# Changes to a minibinder against TusC

The binder covers a surface of TusC, a sulfurtransferase complex subunit from an Oceanospirillaceae bacterium, made up of a helix face and the neighbouring C-terminal strand.

Target sequence: MSCLISLTQSPYGSRSAKESLDAALVLAAFEQNPGLLFIDNGVLQLLPKGQQPSPHKHIGKIINALEMYDIHELWVETESLQELGLQASQLSQPVKLIGRQQLSELWSNYDQHLVF

Starting design, a 94-residue minibinder: QRARATELIIELIVYFAKRGKGEVEVYVDPDGKPVYDFQGAEDPDVFPFFRALASARFAKRSEPAVYEEYLAALEDFFRRFGLDPDALRELFRL

Computed backbone of the complex, before any changes:
């Protein structure tokens, strides 16, 4: 039974970013191989650490460790990058880009969904 | 079995998210698939537990003494929150 986790929240103003990554790590630890979809402000979790401190500054460490936990299916909505003025080359991890019109097809490849 | 392990993990995530602030919405999408929406939920005291759970799982094969220490702490945590420690043992056997 496969899970897609949608990460919608910024790492800078919400605890939801850390909570979503902790859920992903638990699923990965038990070999459930979740897919991660970064969308809306969630794409900001994939930026290298900025100069601004955050109480959740461990997010970058978790993101950098995703491959170690066998989390390989990282998706980013193209329109979310465009709306924030970002390019895929700025992201700290290799990701698969997906258009907003194709999200339902991605969604259909998983048995259940967690939205943060 | 993968389906059972996934089910137990999601039940724990939902349980702890509901003990925090906000709500977890659970519904079925048009394709009949469950959706667990945590956007209204926040529980600052719960997610260190999930980190410990993941750490225990990775230590089980390579560092048995570390695993046993994490397992004991998790069982104590389960008892304090009124959860059945046998569900924890089932999860690690899967």
């Amino acid at each position: 039974m496969s899970c897609l986790i949608s990460l919608t929240q910024s790492p800078y103003g919400s605890r939801s970013a850390k909570e979503s990554l902790d859920a992903a790590l638990v699923l990965a630890a038990f070999e459930q191989n979740p897919g991660l979809l970064f969308i809306d402000n969630g794409v900001l979790q994939l930026l290298p650490k900025g100069q601004q401190p955050s109480p959740h500054k461990h997010i970058g460490k978790i993101i950098n460790a995703l491959e170690m936990y066998d989390i390989h299916e990282l998706w980013v909505e193209t329109e979310s990058l465009q709306e924030l003025g970002l390019q895929a080359s700025q992201l700290s991890q290799p990701v698969k880009l997906i258009g907003r019109q194709q999200l339902s097809e991605l969604w259909s490849n998983y048995d259940q969904h967690l939205v943060f | 079995q993968r389906a059972r392990a996934t089910e137990l993990i999601i039940e724990l995530i939902v349980y702890f998210a509901k003990r925090g602030k906000g709500e977890v919405e659970v519904y079925v999408d048009p394709d009949g698939k469950p959706v667990y929406d945590f956007q209204g939920a926040e529980d600052p005291d719960v997610f260190p537990f999930f980190r410990a759970l993941a750490s225990a799982r990775f230590a089980k094969r390579s560092e048995p003494a570390v695993y046993e220490e994490y397992l004991a702490a998790l069982e104590d945590f389960f008892r304090r929150f009124g959860l059945d420690p046998d569900a924890l043992r089932e999860l690690f056997r899967l």

The binder's second strand pairs with target H113 and V115, while its helices lie against target A23, V26, L27 and F30. Charged target residues R15, K18, E19 and D22 line one end of the site.

All structures and outcomes are computed rather than measured, with each effect resting on a prediction of the interface. Each step changes the reference, the best design so far. Target residues are labelled as such; all others belong to the binder.

## Step 1: D29->G and P34->N

Compared with the reference, this variant is predicted to bind worse. D29 hydrogen-bonds to target W107, while P34 rests on target Q112 and pairs its backbone with target H113. Both replacements add flexibility, which may loosen the strands, but the variant has no reliable placement to inspect.

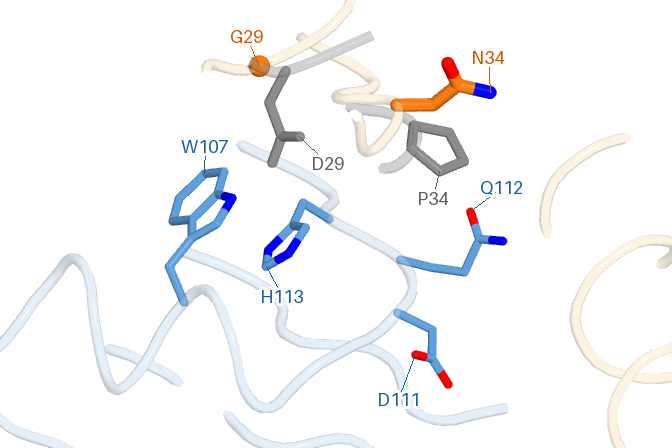
P34->N and D29->G near target W107, Q112 and H113, with old side chains gray, new ones orange and target residues blue. Dashes in these pictures mark polar contacts in a single prediction; the text goes by what most predictions agree on, which may be fewer bonds.

## Step 2: I13->M and F38->G

Predicted binding strength shrinks sharply. In the reference, I13 touches target A23 and F38 lies against target L114 and F116. Glycine removes that ring and favors strands poorly, a plausible cost, though the complex is too uncertain to separate it from methionine's effect.

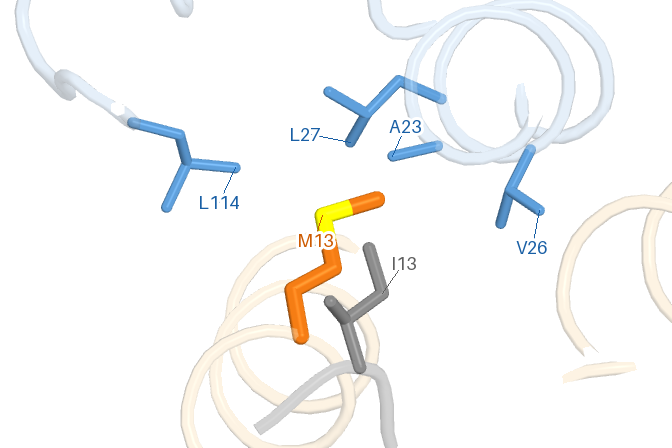
I13->M near target A23, V26, L27 and L114.

## Step 3: Y36->H, D37->Y and R57->P

This variant is predicted to perform far better and becomes the reference. H36 keeps the backbone bonds to target H113 and V115 and the contact with target L114. Y37, like the aspartate, touches target V115, but its ring may suit that nonpolar neighbour better. P57 stays against target A29 and F30, giving up arginine's hydrogen bond to the target A29 backbone.

Elsewhere, A54 gains target L25, and Q39 loses target T8, V115 and F116. No single change can be credited, and the contacts do not explain so large a gain.

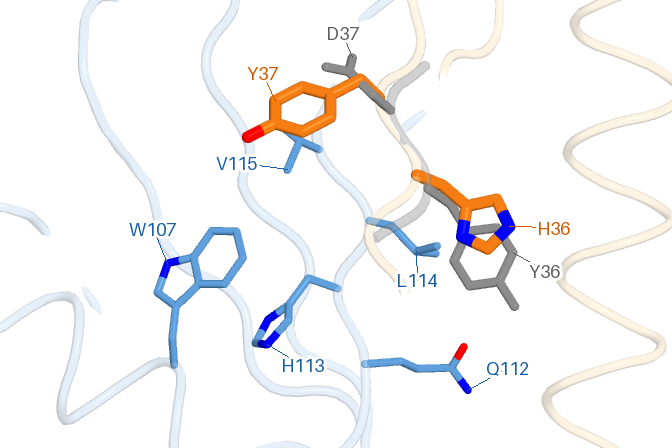
Y36->H and D37->Y near target H113, L114 and V115.

## Step 4: R2->Y, V35->N and Y37->F

In silico, these changes greatly lower affinity, and no dependable binding geometry emerges. R2 only grazes the target, and F37 keeps a ring where Y37 meets target V115. V35 sits against target W107 and H113, so a polar asparagine there is one possible cause.

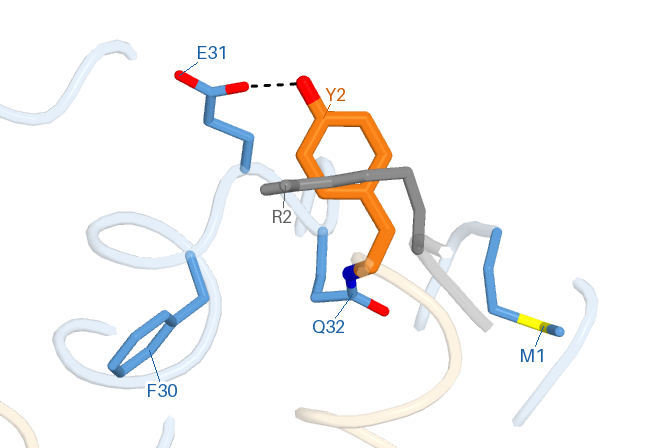
R2->Y near target M1, F30, E31 and Q32.

## Step 5: H36->S and P44->E

The modelled binder holds the target less firmly. E44 forms a salt bridge with target R15, which proline only brushes. S36 keeps the strand pairing but no longer reaches target L114, and F50 loses target V26. The new charge pair apparently fails to offset the lost packing.

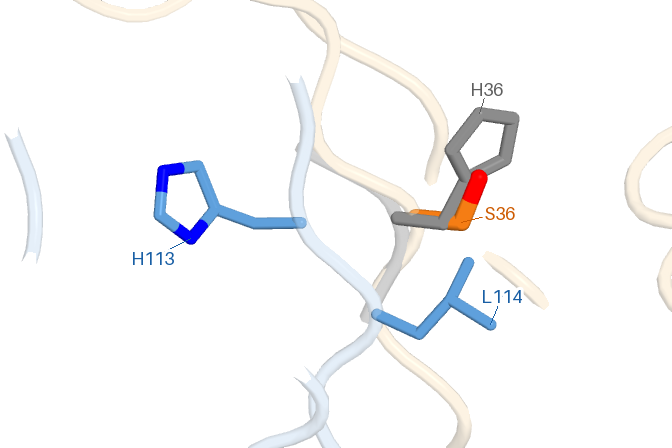
H36->S near target H113 and L114.

## Step 6: R2->H and F38->M

This variant is expected to bind far less tightly, and its position on the target is unresolved. Methionine is nonpolar but lacks the flat, rigid ring that F38 sets against target L114 and F116. Losing R2 may also matter, despite its faint contacts.

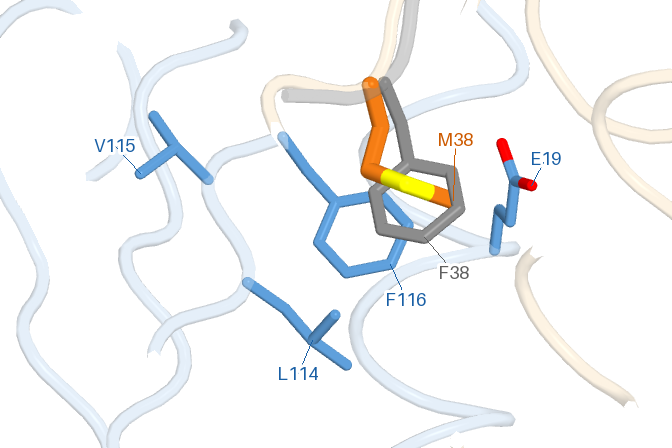
F38->M near target E19, L114, V115 and F116.

## Step 7: P34->L, L91->I and F92->V

Binding is judged far worse in the prediction, with no trustworthy arrangement of the chains. L91 and F92 both meet target F30, and the beta-branched replacements may fit that ring and their own helix less well. The proline against target Q112 goes too.

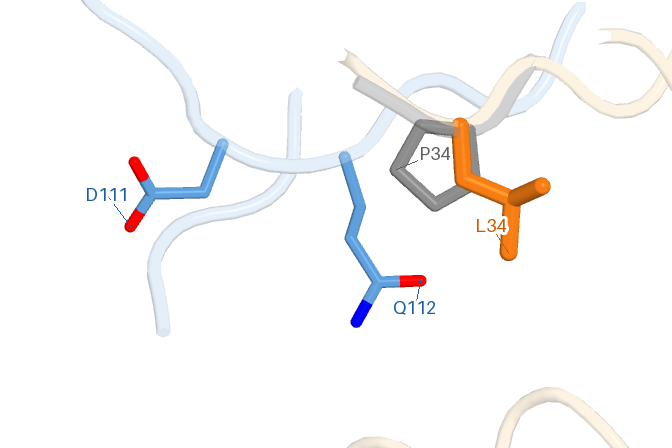
P34->L near target D111 and Q112.

## Step 8: H36->Y, F38->I and E42->G

Computed binding strength falls. Y36 makes the same contacts as histidine, while I38 keeps target F116 but loses target L114. G42 gives up the salt bridge to target K18, along with an unfavorable approach to target D22. T6 gains target S2, and F50 loses target V26. Thinner nonpolar packing is a possible explanation.

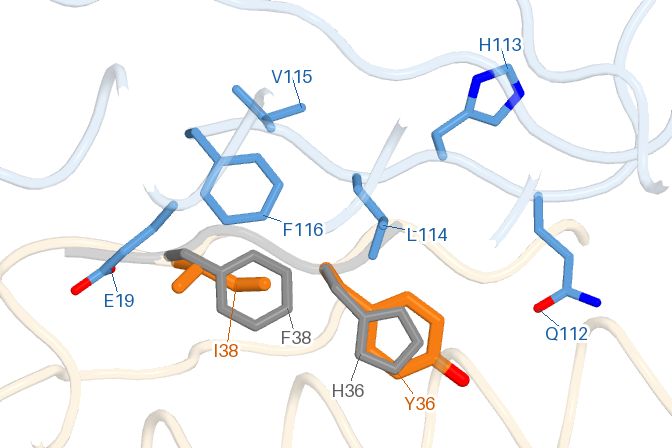
H36->Y and F38->I near target H113, L114, V115 and F116.

## Step 9: P34->G, E42->I and L91->F

The variant is predicted to perform far worse than the reference. G34 keeps its backbone bond but loses target Q112, and F91 loses steady contact with target F30. I42 trades the salt bridge for packing on target E19, and F47 shifts from target K18 to target D22. I9 and L53 both lose target V26, suggesting a poorer fit along the helix.

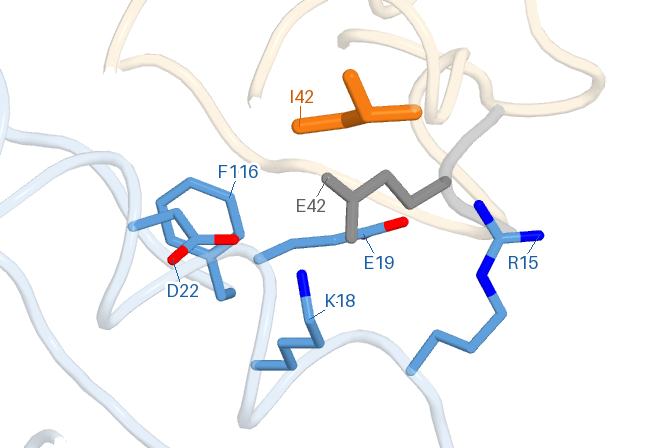
E42->I near target R15, K18, E19 and D22.

## Step 10: I13->V and E42->D

These changes should lower affinity steeply, according to a prediction that leaves the docking uncertain. Each shortens a side chain by one carbon. Valine may fall short of target A23 and F116, which I13 touches, and aspartate may keep a negative charge near target D22 while reaching target K18 less well.

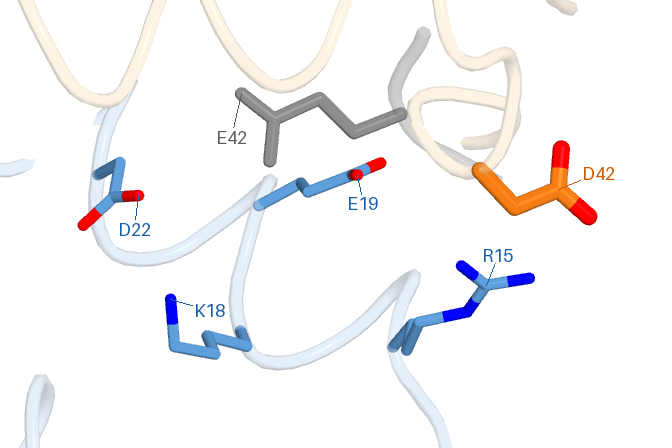
E42->D near target R15, K18, E19 and D22.

## Step 11: R2->M, I13->P and A54->Q

The predicted hold on the target is far weaker, with no credible bound structure. Proline at 13 probably distorts the first helix, and glutamine may crowd the spot where A54 meets target L25 and V26. The contribution of M2 is unknown.

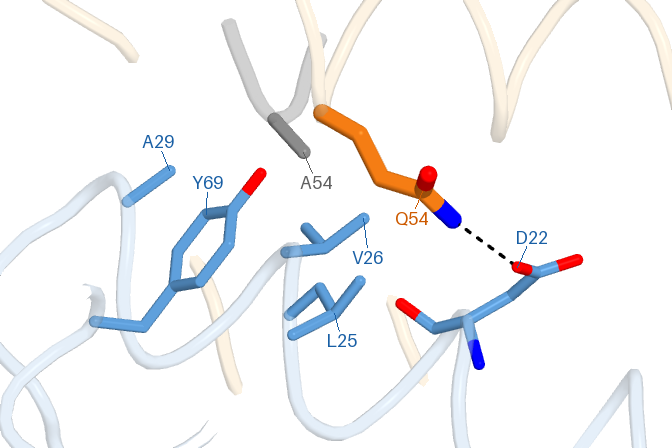
A54->Q near target L25, V26, A29 and Y69.

## Step 12: A3->D, F58->W and L91->V

This variant is expected to bind much less tightly and cannot be placed with confidence. It puts a charge where A3 touches target M1, a larger ring where F58 meets target Y69, and a shorter side chain by target F30. Any of these could disturb the fit.

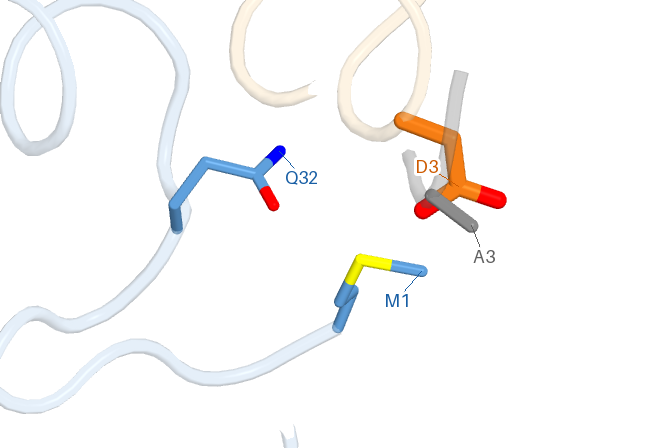
A3->D near target M1 and Q32.

## Step 13: P34->T, H36->T and F38->L

Set against the reference, predicted binding is worse. Strand pairing survives, T36 still touches target L114, and L38 keeps phenylalanine's partners, but T34 loses target Q112. K33 exchanges packing on target Y110 for target S108 and gains a salt bridge to target D111. Side-chain shape seems to matter beyond backbone pairing.

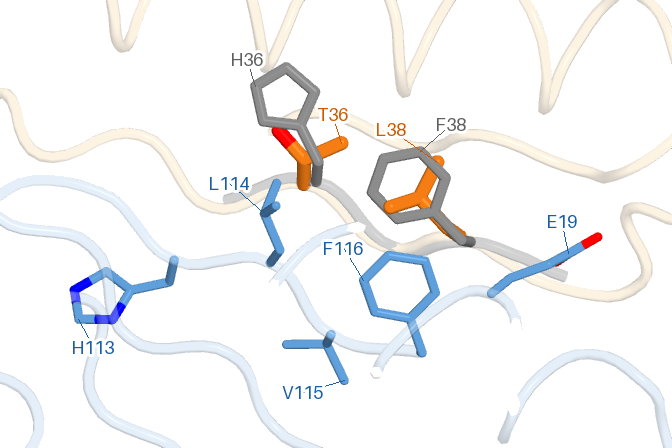
F38->L and H36->T near target H113, L114, V115 and F116.

## Step 14: H36->Y, F47->I and F58->A

Modelled binding strength drops sharply. Y36 again matches histidine's contacts, but I47 hardly reaches target K18 and A58 loses target Y69. V35 also loses target W107, while E42 gains a backbone bond to target E19. Removing both rings from the second helix may leave it less well supported.

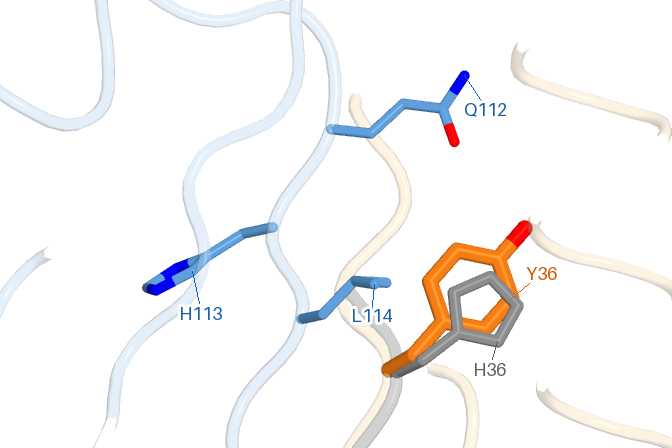
H36->Y near target Q112, H113 and L114.

## Step 15: A41->S and V46->A

This variant is predicted to perform better and becomes the reference. Neither original residue has a steady target contact. S41 only skims target R15 and E19, and A46 still makes no lasting contact. The contacts do not explain the gain, though serine may suit the polar surroundings and alanine favors a helix.

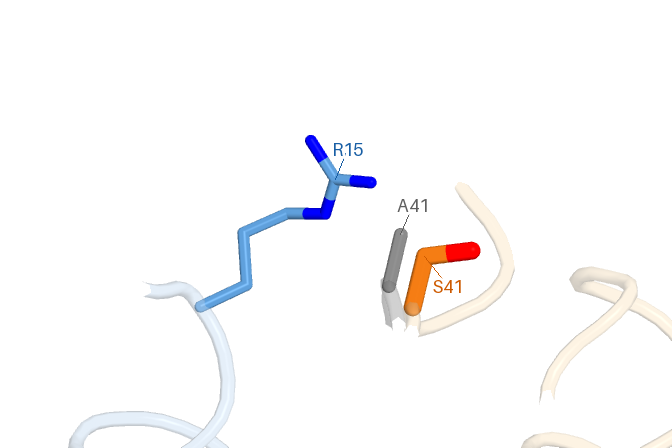
A41->S near target R15.

## Step 16: I9->Q, I10->S and P34->Y

In silico, affinity should fall a long way, and no convincing complex forms. I9 covers target V26, L27 and F30, and I10 meets target Q112 and L114. Polar replacements probably serve this largely hydrophobic patch poorly, while Y34 removes the proline again.

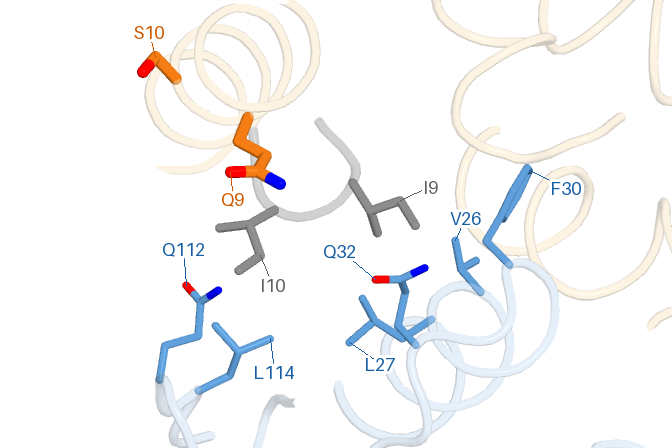
I9->Q and I10->S near target V26, L27, F30 and L114, with the variant laid onto the earlier design's pose.

## Step 17: E42->N, A54->G and F58->L

The modelled binder holds the target about as firmly, so the reference stays. N42 loses both the salt bridge to target K18 and the like charge near target D22, which may offset each other. G54 gives up packing on target L25 and V26 and a backbone bond to target Y69. L58 reaches target Y69, whereas F58 in this reference only brushes target M68.

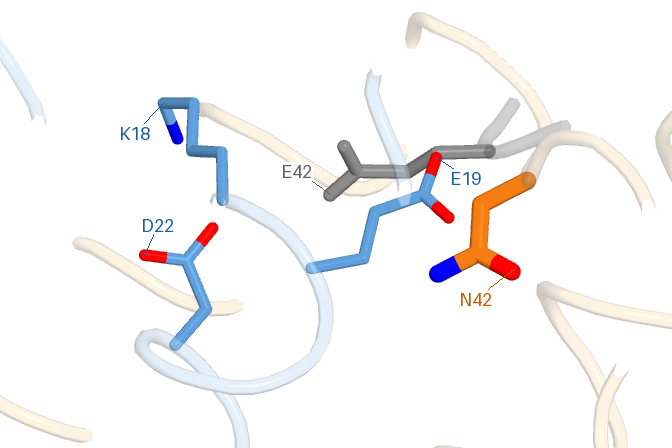
E42->N near target K18, E19 and D22.

## The resulting design

The best design carries Y36->H, D37->Y and R57->P from step 3, plus A41->S and V46->A from step 15. It is predicted to bind far better than the start, with a confidently modelled interface.

Final sequence: QRARATELIIELIVYFAKRGKGEVEVYVDPDGKPVHYFQGSEDPDAFPFFRALASAPFAKRSEPAVYEEYLAALEDFFRRFGLDPDALRELFRL

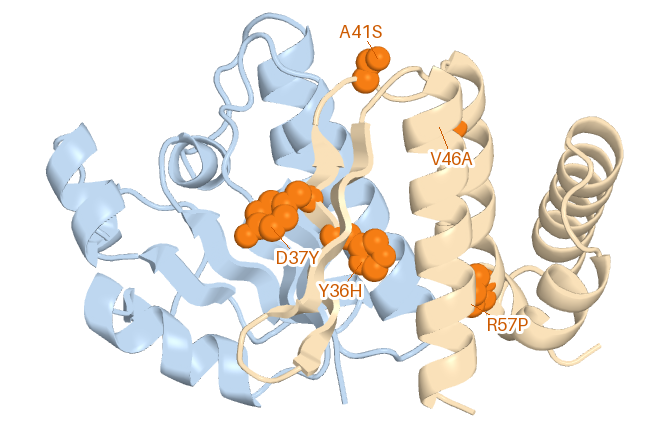
The whole final complex, with the target pale blue, the binder pale orange and side chains that differ from the start as orange spheres.

## What this target wants from a binder

The predictions favor a strand whose backbone pairs with target H113 and V115 through positions 34, 36 and 38. Its preferred side chains are P34 against target Q112, V35 against target W107, H36 and F38 over target L114, and Y37 on target V115. Every variant replacing P34, H36 or F38 fares worse, though always with other changes.

They also favor nonpolar cover for target A23, V26, L27 and F30, supplied by I9, I13, F50, L53, P57, L91 and F92, with I10 reaching target L114. A small residue suits position 54, and F47 provides a ring against target K18. At the charged end, the salt bridge from E42 appears dispensable, and adding one from position 44 does not ensure a gain.

The predictions argue against polar residues on the hydrophobic patch, proline at 13 and smaller side chains at 38. Replacing R2, which finally hydrogen-bonds to the target E31 backbone, also accompanies large losses. Because no change is tested alone, these preferences remain inferences from combinations.